# Nanobody edits against a winged helix DNA-binding protein

The target is a winged helix DNA-binding domain-containing protein from Alphaproteobacteria, possibly a single domain of it.

Target sequence: MVSDMTEEQPDRIIHQPVRTRIMAALFPLDPGAMLEFRDLKILTGASDGNLGGHITALEKARYIEVIKDFKAKRPRTRLMLSAEGRKAFDAYRTFLRALLDDGG

Starting nanobody, numbered sequentially rather than by an antibody scheme: QVQLVESGGGLVQAGGSLRLSCAASGSVAGIDMMGWYRQAPGKERELVAAIDFTKGKLYYADSVKGRFTISRDNAKNTVYLQMNSLKPEDTAVYYCAASRPFSDDLYWGQGTQVTVSS

Predicted complex (target, then binder):
């Protein structure tokens, strides 16, 4: 029986520098906790357009939820890690650890 | 490079109605929300109503719920504010605002005066 662990590939949605940083920022937060888009711009150093494109990709994959509302009478965009996204990132972390430990 | 032009302001007696319009032009691709703010003399600018173009969600300030209705032209890039049962407290300059996805910044119009006499 062929081992799935030796033929696994990293999650193609997550395996991108900016998207990995987004997921890594959300993962240690409590369930339901959110980050604002402006804070992610600071953490990633990405431009508005570039960051927005990566957020859209993660949202389309259902790994994050994007909430737009108002704070202090101006629009606010926040991100939350979904249950599906948490599971996917946990698998992604496990894949990377195995790769690096085996002589990665 | 987004231009917002308000119209429909004026003087009206308390209990009356006005309809504001805001047309967006220029680099309008990607605008995902439009709405109305107002600023009364000596007060800070406050949100009145907004419409999220992506999900269709409507937002209203508590002070205008049930009296004001925001709507969007089917041709898009134009929003309306129907203001009914107007009160002197609604007197303000009304500003159209627009935003793009994943941006905290707003584009602003020049404003239109609404004056409600008692």
């Amino acid at each position: 029986m062929v081992s799935d662990m030796t033929e696994e590939q990293p999650d193609r949605i997550i395996h991108q520098p900016v998207r990995t940083r987004i997921m890594a920022a959300l993962f240690p937060l409590d369930p339901g906790a959110m980050l604002e888009f402006r804070d992610l711009k600071i953490l990633t150093g990405a431009s508005d357009g570039n960051l927005g494109g990566h957020i859209t990709a993660l949202e389309k994959a259902r790994y994050i939820e994007v909430i737009k509302d108002f704070k202090a009478k101006r629009p606010r965009t926040r991100l939350m890690l979904s249950a599906e996204g948490r599971k996917a990132f946990d698998a992604y972390r496990t894949f990377l650890r195995a790769l690096l430990d085996d002589g990665g | 490079q987004v231009q917002l032009v308000e119209s429909g302001g004026g003087l009206v007696q308390a209990g009356g109605s006005l309809r504001l319009s805001c047309a967006a032009s220029g680099s309008v691709a990607g605008i995902d929300m439009m709405g109305w703010y107002r600023q009364a003399p000596g007060k800070e600018r406050e949100l009145v109503a907004a419409i999220d173009f992506t999900k269709g969600k409507l937002y209203y300030a508590d002070s205008v719920k049930g009296r004001f209705t925001i709507s969007r032209d089917n041709a898009k890039n134009t929003v309306y504010l129907q203001m009914n049962s107007l009160k002197p407290e609604d007197t303000a300059v009304y500003y159209c605002a627009a935003s793009r996805p994943f941006s905290d910044d707003l584009y602003w119009g020049q404003g239109t005066q609404v004056t409600v006499s008692s």

All structures and binding effects described here are computed predictions, and none has been measured.

## CDR1 and CDR3 around target Lys68 and Phe70

The first mutant carries Met33Leu in CDR1 and Pro101Gln in CDR3, and its predicted affinity is higher than that of the starting design. Leu33, like methionine, rests against target Lys68 and Phe70, a surface suited to an aliphatic side chain. Gln101 only grazes target Lys68, where proline had no persistent contact. These similar contacts do not explain the gain. Both edits are kept, making this mutant the incumbent, the best design so far.

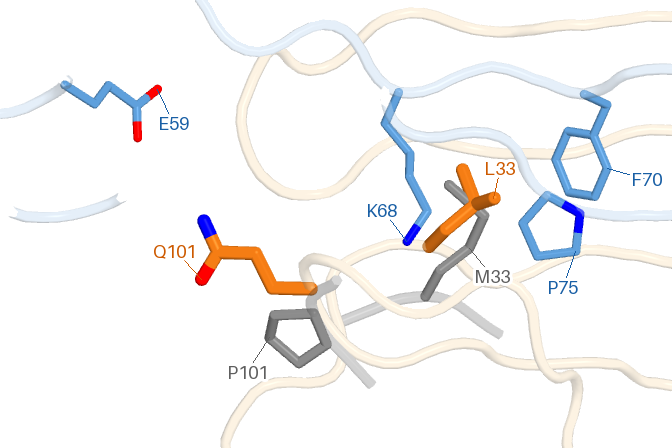
Met33Leu and Pro101Gln near target Glu59, Lys68, Phe70 and Pro75, with old side chains in gray, new ones in orange and target residues in blue. These views use one predicted model apiece and draw its polar contacts as dashes; only those that persist from model to model count as bonds in the text.

Leu33Tyr with Phe102Glu is predicted to weaken binding greatly. The mutant cannot be placed reliably on the target, so its contacts are unknown. In the incumbent, Phe102 of CDR3 lies against target Phe37, Gly52, Ile55 and Thr77. Burying a carboxylate in this largely nonpolar patch would probably be costly, although the bulkier Tyr33 may also contribute.

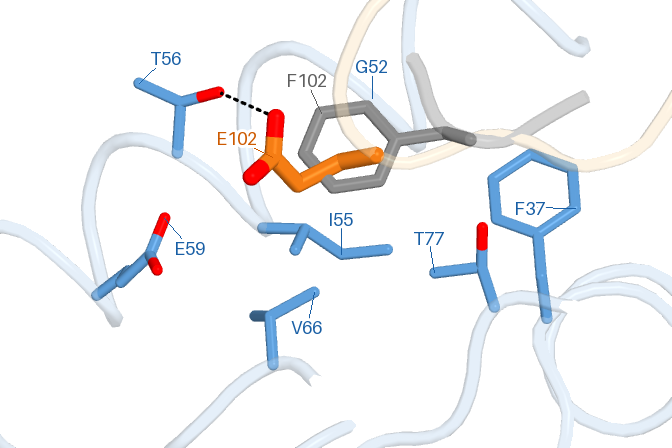
Phe102Glu with target Phe37, Gly52, Ile55, Thr56, Glu59, Val66 and Thr77.

A mutant combining Leu33Glu and Asp105Glu scores below the incumbent. Its binding mode is uncertain. Glu33 replaces a hydrophobic side chain beside target Lys68 and Phe70, while the incumbent's Asp105, in CDR3, merely brushes target Pro75. Position 33 is the likelier cause because it is more engaged, but the edits are not separated.

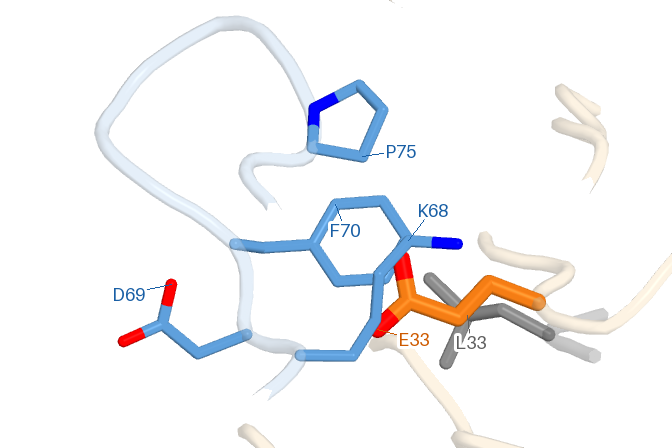
Leu33Glu with target Lys68, Asp69, Phe70 and Pro75.

With Leu33Val, Ser99Lys and Ser103Tyr, predicted affinity is much lower. No dependable model of the complex emerges. The incumbent's Ser99, in CDR3, hydrogen-bonds to target Lys68 and sits against Pro75, so a lysine here could bring both crowding and charge repulsion. Valine shortens the reach of binder position 33, and tyrosine adds bulk where Ser103 only skims the same target residues.

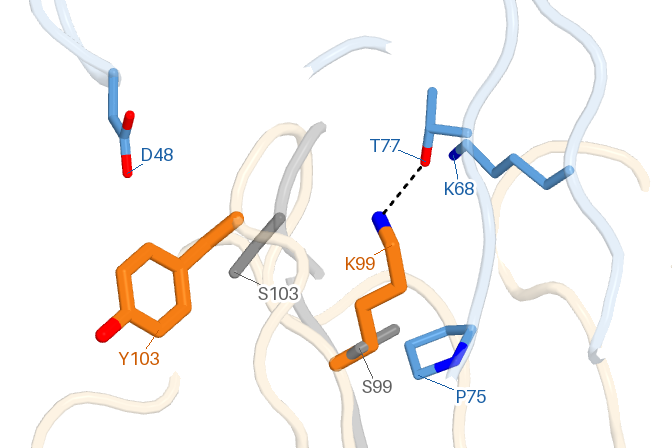
Ser99Lys and Ser103Tyr with target Asp48, Lys68, Pro75 and Thr77.

## CDR2 and neighboring loops along the target strand

Leu33Asp, Ala50Met and Tyr59Asp together leave predicted affinity essentially unchanged. Asp33 stays against target Lys68 and Phe70 and adds a salt bridge to the lysine, while Met50 in CDR2 meets Phe70 as alanine did. Binder Asp59 gives up the tyrosine's hydrogen bond to the target Lys68 backbone and its contact with Asp69. Binder Asp32 loses its packing on Lys68, and framework Tyr37 shifts its hydrogen bond from the backbone of target Lys73 to that of Phe70. Gains and losses plausibly cancel, and the incumbent stays.

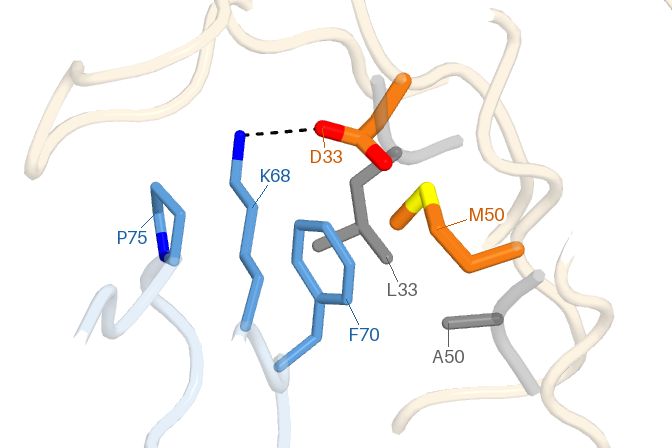
Leu33Asp and Ala50Met with target Lys68, Phe70 and Pro75.

The pair Lys55Thr and Arg100Asp is predicted to destabilize the complex severely. The mutant's placement is unresolved. In the incumbent, Lys55 of CDR2 hydrogen-bonds to the backbone of target Val66, which threonine may be too short to reach. Arg100 of CDR3 bonds to target Lys68 through its own backbone, so any effect of aspartate could be indirect, through loop shape.

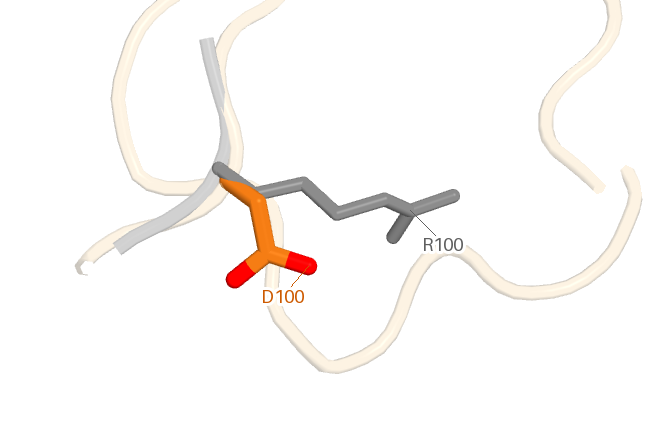
Arg100Asp, with no target residue near enough to be drawn.

Leu33Tyr, now accompanied by Ser103Asn, scores below the incumbent. The model again offers no trustworthy contacts. Binder Ser103 has little hold on target Lys68 and Pro75, which suggests that the trouble lies in fitting an aromatic ring into the space Leu33 occupies. Both Tyr33 mutants agree with this reading, though neither tests it alone.

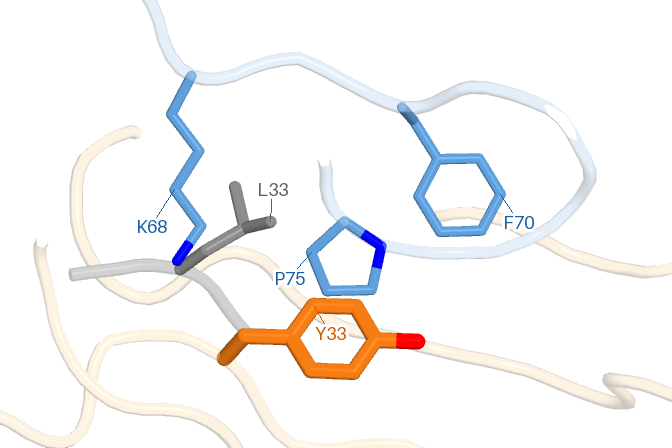
Leu33Tyr with target Lys68, Phe70 and Pro75.

## Charged contacts and the helical patch

The mutant bearing Asp32Asn, Arg100Gln and Asp104Glu scores about level with the incumbent. In CDR1, neutral Asn32 loses the salt bridge to target Lys68, and the hydrogen bonds from binder positions 99 and 100 to that lysine also disappear. In CDR3, Glu104 keeps the aspartate's salt bridge to target Arg38 and adds one to Arg74, though it approaches the like-charged Glu36. The new pairing may offset the looser grip on Lys68. None of these edits is retained.

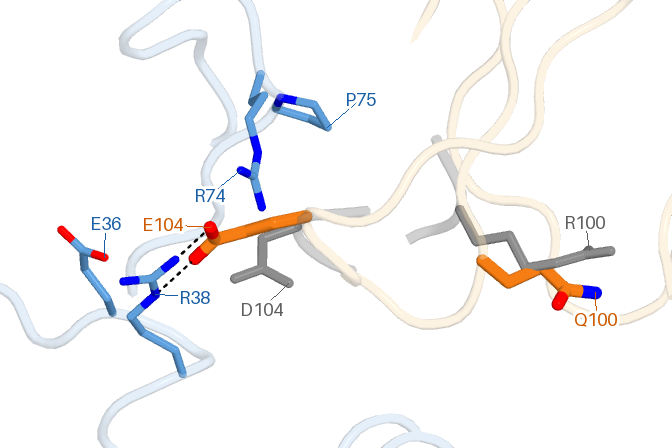
Asp104Glu and Arg100Gln with target Glu36, Arg38, Arg74 and Pro75.

Predicted affinity is lower for Asp32Glu with Phe102Leu. The complex is too uncertain for contacts to be assigned. Leucine remains hydrophobic but lacks the broad ring that spans target Phe37, Gly52, Ile55 and Thr77. Glutamate preserves the charge of binder Asp32, but its extra methylene may misalign the salt bridge to target Lys68.

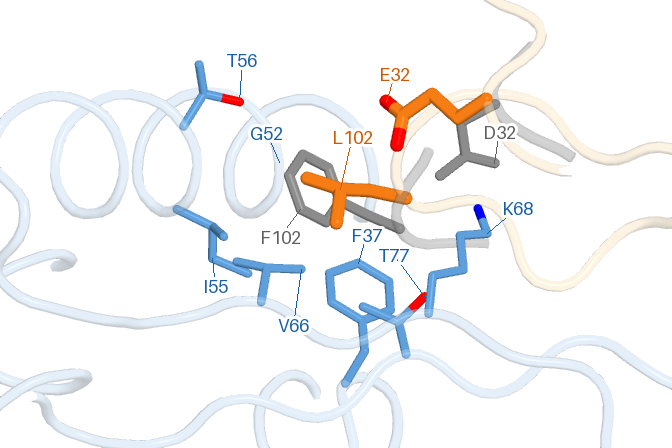
Phe102Leu and Asp32Glu with target Phe37, Gly52, Ile55, Thr56, Val66, Lys68 and Thr77.

Asp32Leu combined with Phe102His is predicted to weaken binding sharply. No convincing arrangement on the target is found. Histidine keeps a ring at binder position 102, but a smaller, more polar one that probably suits the hydrophobic patch poorly. Leu32 cannot pair with the charge of target Lys68, although the earlier Asn32 mutant suggests that this loss can be absorbed.

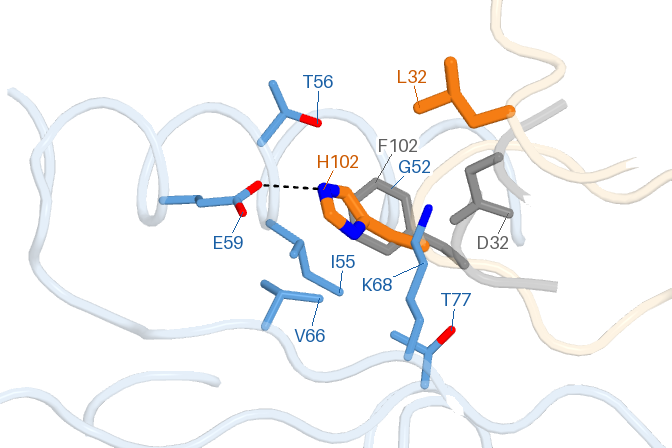
Phe102His and Asp32Leu with target Gly52, Ile55, Thr56, Glu59, Val66, Lys68 and Thr77.

## Contacts from target Glu59 to Pro75

Lys55Arg, Asp104Pro and Leu106Ile together are predicted to strengthen binding greatly. Arg55 keeps the hydrogen bond to the target Val66 backbone, lies against that valine, and forms a salt bridge with Glu59 on a target helix. Ile106 in CDR3 meets target Phe70, whereas leucine met Pro75. Binder Ala97 also comes against Phe70, and Leu33 and Tyr59 gain contact with target Asp69 and Lys68, respectively, while binder Asp32 loses its packing on Lys68.

Pro104 gives up the salt bridge to target Arg38 and hardly contacts the target, but it may stiffen CDR3 in a useful shape. No edit can be credited alone. All three pass into the new incumbent.

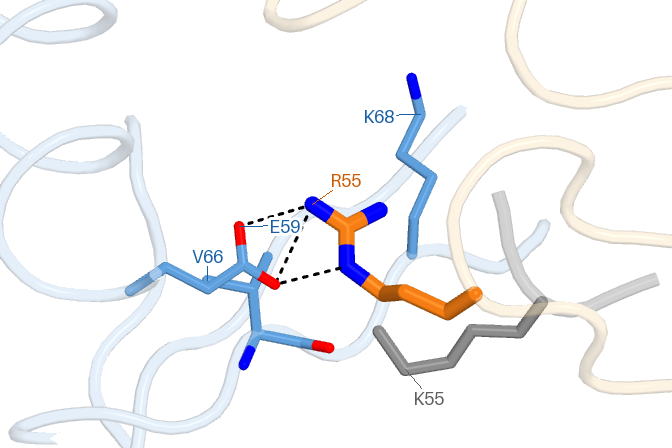
Lys55Arg with target Glu59, Val66 and Lys68.

The combination of Asp32Glu, Leu33Val and Ile106Pro scores far below this incumbent. Its position on the target is not established. All three edits alter interface residues: binder Asp32 pairs with target Lys68, Leu33 covers Lys68, Asp69 and Phe70, and Ile106 leans on Phe70. Valine and proline may cover this surface less well, and proline also restricts the backbone.

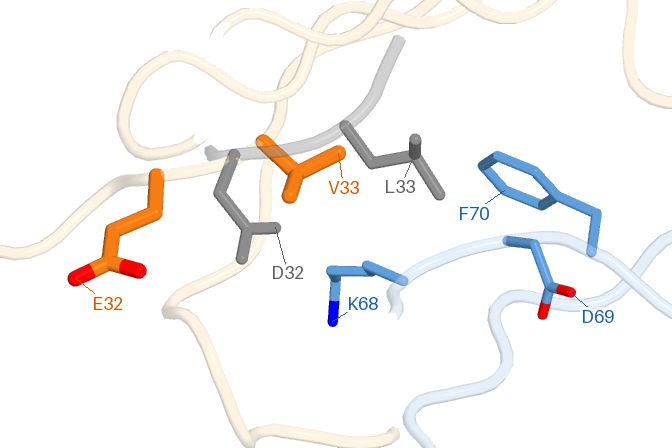
Leu33Val and Asp32Glu with target Lys68, Asp69 and Phe70.

Two CDR3 edits, Ala98Leu and Arg100Trp, give a much lower predicted affinity. The resulting complex cannot be modelled with confidence. In the incumbent, Ala98 is only in glancing contact with target Phe70, and Arg100 engages target Lys68 through its backbone. Larger hydrophobic side chains might distort the loop, but the contacts do not identify a cause.

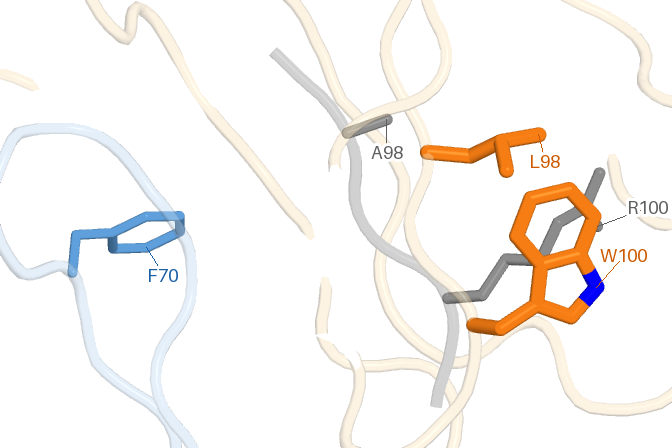
Arg100Trp and Ala98Leu with target Phe70.

Arg55Lys with Ser99Ala is predicted to destabilize the complex markedly. Lys55 retains both the salt bridge to target Glu59 and the hydrogen bond to the Val66 backbone, but no longer packs against the valine. Ala99, lacking a hydroxyl, loses the hydrogen bond to target Lys68, along with close packing on Phe70 and Pro75. Neighboring binder residues also exchange contacts. The Glu59 salt bridge therefore seems insufficient to preserve the earlier gain, and arginine's packing, the serine, or both probably matter.

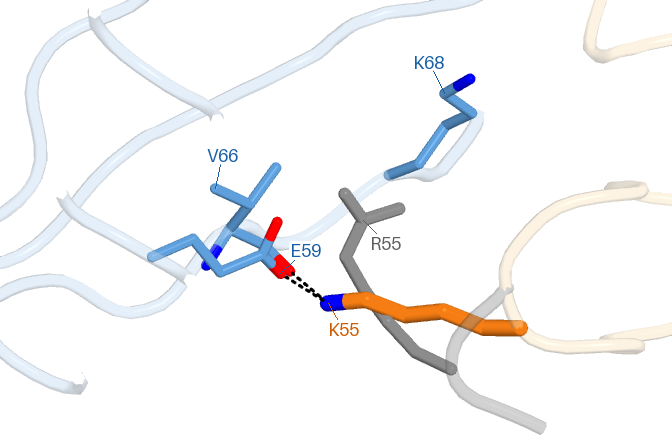
Arg55Lys with target Glu59, Val66 and Lys68.

## The CDR2 and CDR3 loops beside the interface

Thr54Ile in CDR2 and Arg100Glu in CDR3 are predicted to stabilize the complex. Neither side chain at binder position 54 has lasting contact with the target. Glu100 keeps the backbone hydrogen bond to target Lys68, and binder Asp32 regains its packing on that lysine. These small changes do not fully explain the result. An acidic residue might suit the basic surroundings, but the Asp100 mutant fared badly alongside Lys55Thr, so charge alone is not established as the reason. Both edits join the incumbent.

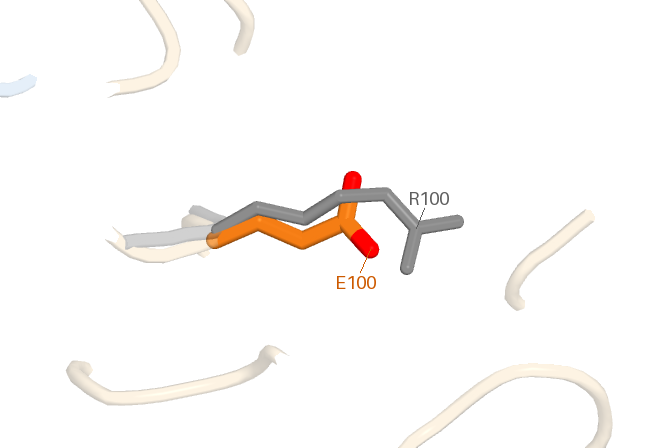
Arg100Glu, with no target residue within drawing range.

The mutant with Lys57Gly, Phe102Leu and Ile106Val scores far below the incumbent. No reliable bound structure is obtained. Binder Lys57 has no persistent target contact, though glycine could loosen CDR2. Leu102 and Val106 both reduce hydrophobic bulk, at the patch around target Phe37 and at Phe70, respectively, and so probably fill these sites less completely.

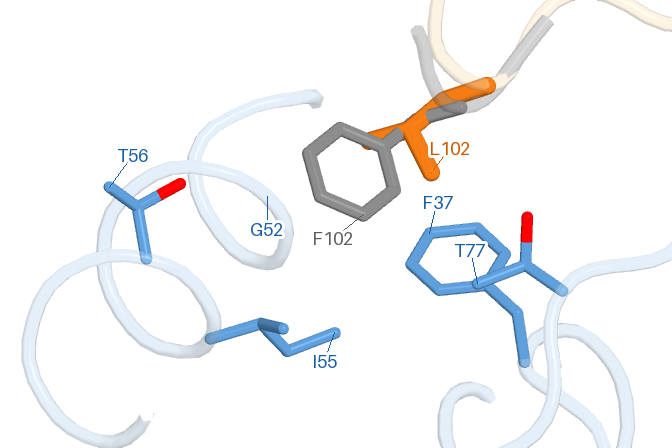
Phe102Leu with target Phe37, Gly52, Ile55, Thr56 and Thr77.

## The complete interface

The best design overall carries Met33Leu, Thr54Ile, Lys55Arg, Arg100Glu, Pro101Gln, Asp104Pro and Leu106Ile. Its predicted affinity is far higher than that of the starting nanobody, and its interface is modelled with moderate confidence.

Final sequence: QVQLVESGGGLVQAGGSLRLSCAASGSVAGIDLMGWYRQAPGKERELVAAIDFIRGKLYYADSVKGRFTISRDNAKNTVYLQMNSLKPEDTAVYYCAASEQFSPDIYWGQGTQVTVSS

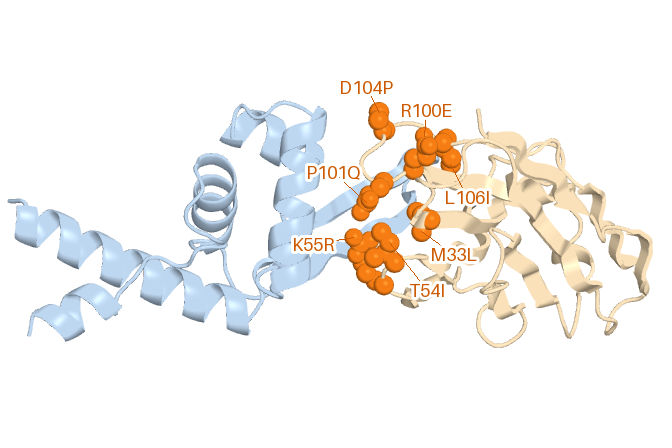
The whole final complex, with the target in pale blue, the binder in pale orange and side chains that differ from the start as orange spheres.

The predictions favor a binder that follows the target strand from Val66 to Phe70. Target Lys68 takes a salt bridge from binder Asp32 and hydrogen bonds from the small, polar Ser99 and the backbone of Glu100, while binder Tyr59 bonds to its main chain. Target Phe70 is enclosed by binder Leu33, Tyr37, Leu47, Ala50, Ala97, Ser99 and Ile106, mostly small or hydrophobic residues. Framework Tyr37, Arg45 and Trp108 lie against target Lys73.

Beside the strand, the models favor arginine at binder position 55, which combines pairing with target Glu59 and packing on Val66. At position 102 they favor phenylalanine, a large nonpolar ring against target Phe37, Gly52, Ile55 and Thr77. A salt bridge to target Arg38 appears dispensable.

The predictions disfavor mutants with glutamate, histidine or leucine at binder position 102, lysine or alanine at 99, and glutamate or leucine at 32. The same holds for tyrosine, valine or glutamate at 33, although aspartate is tolerated there in one combination, and for added hydrophobic bulk at 98 and 100. Every mutant combines edits, so these preferences are inferences from the pattern of results.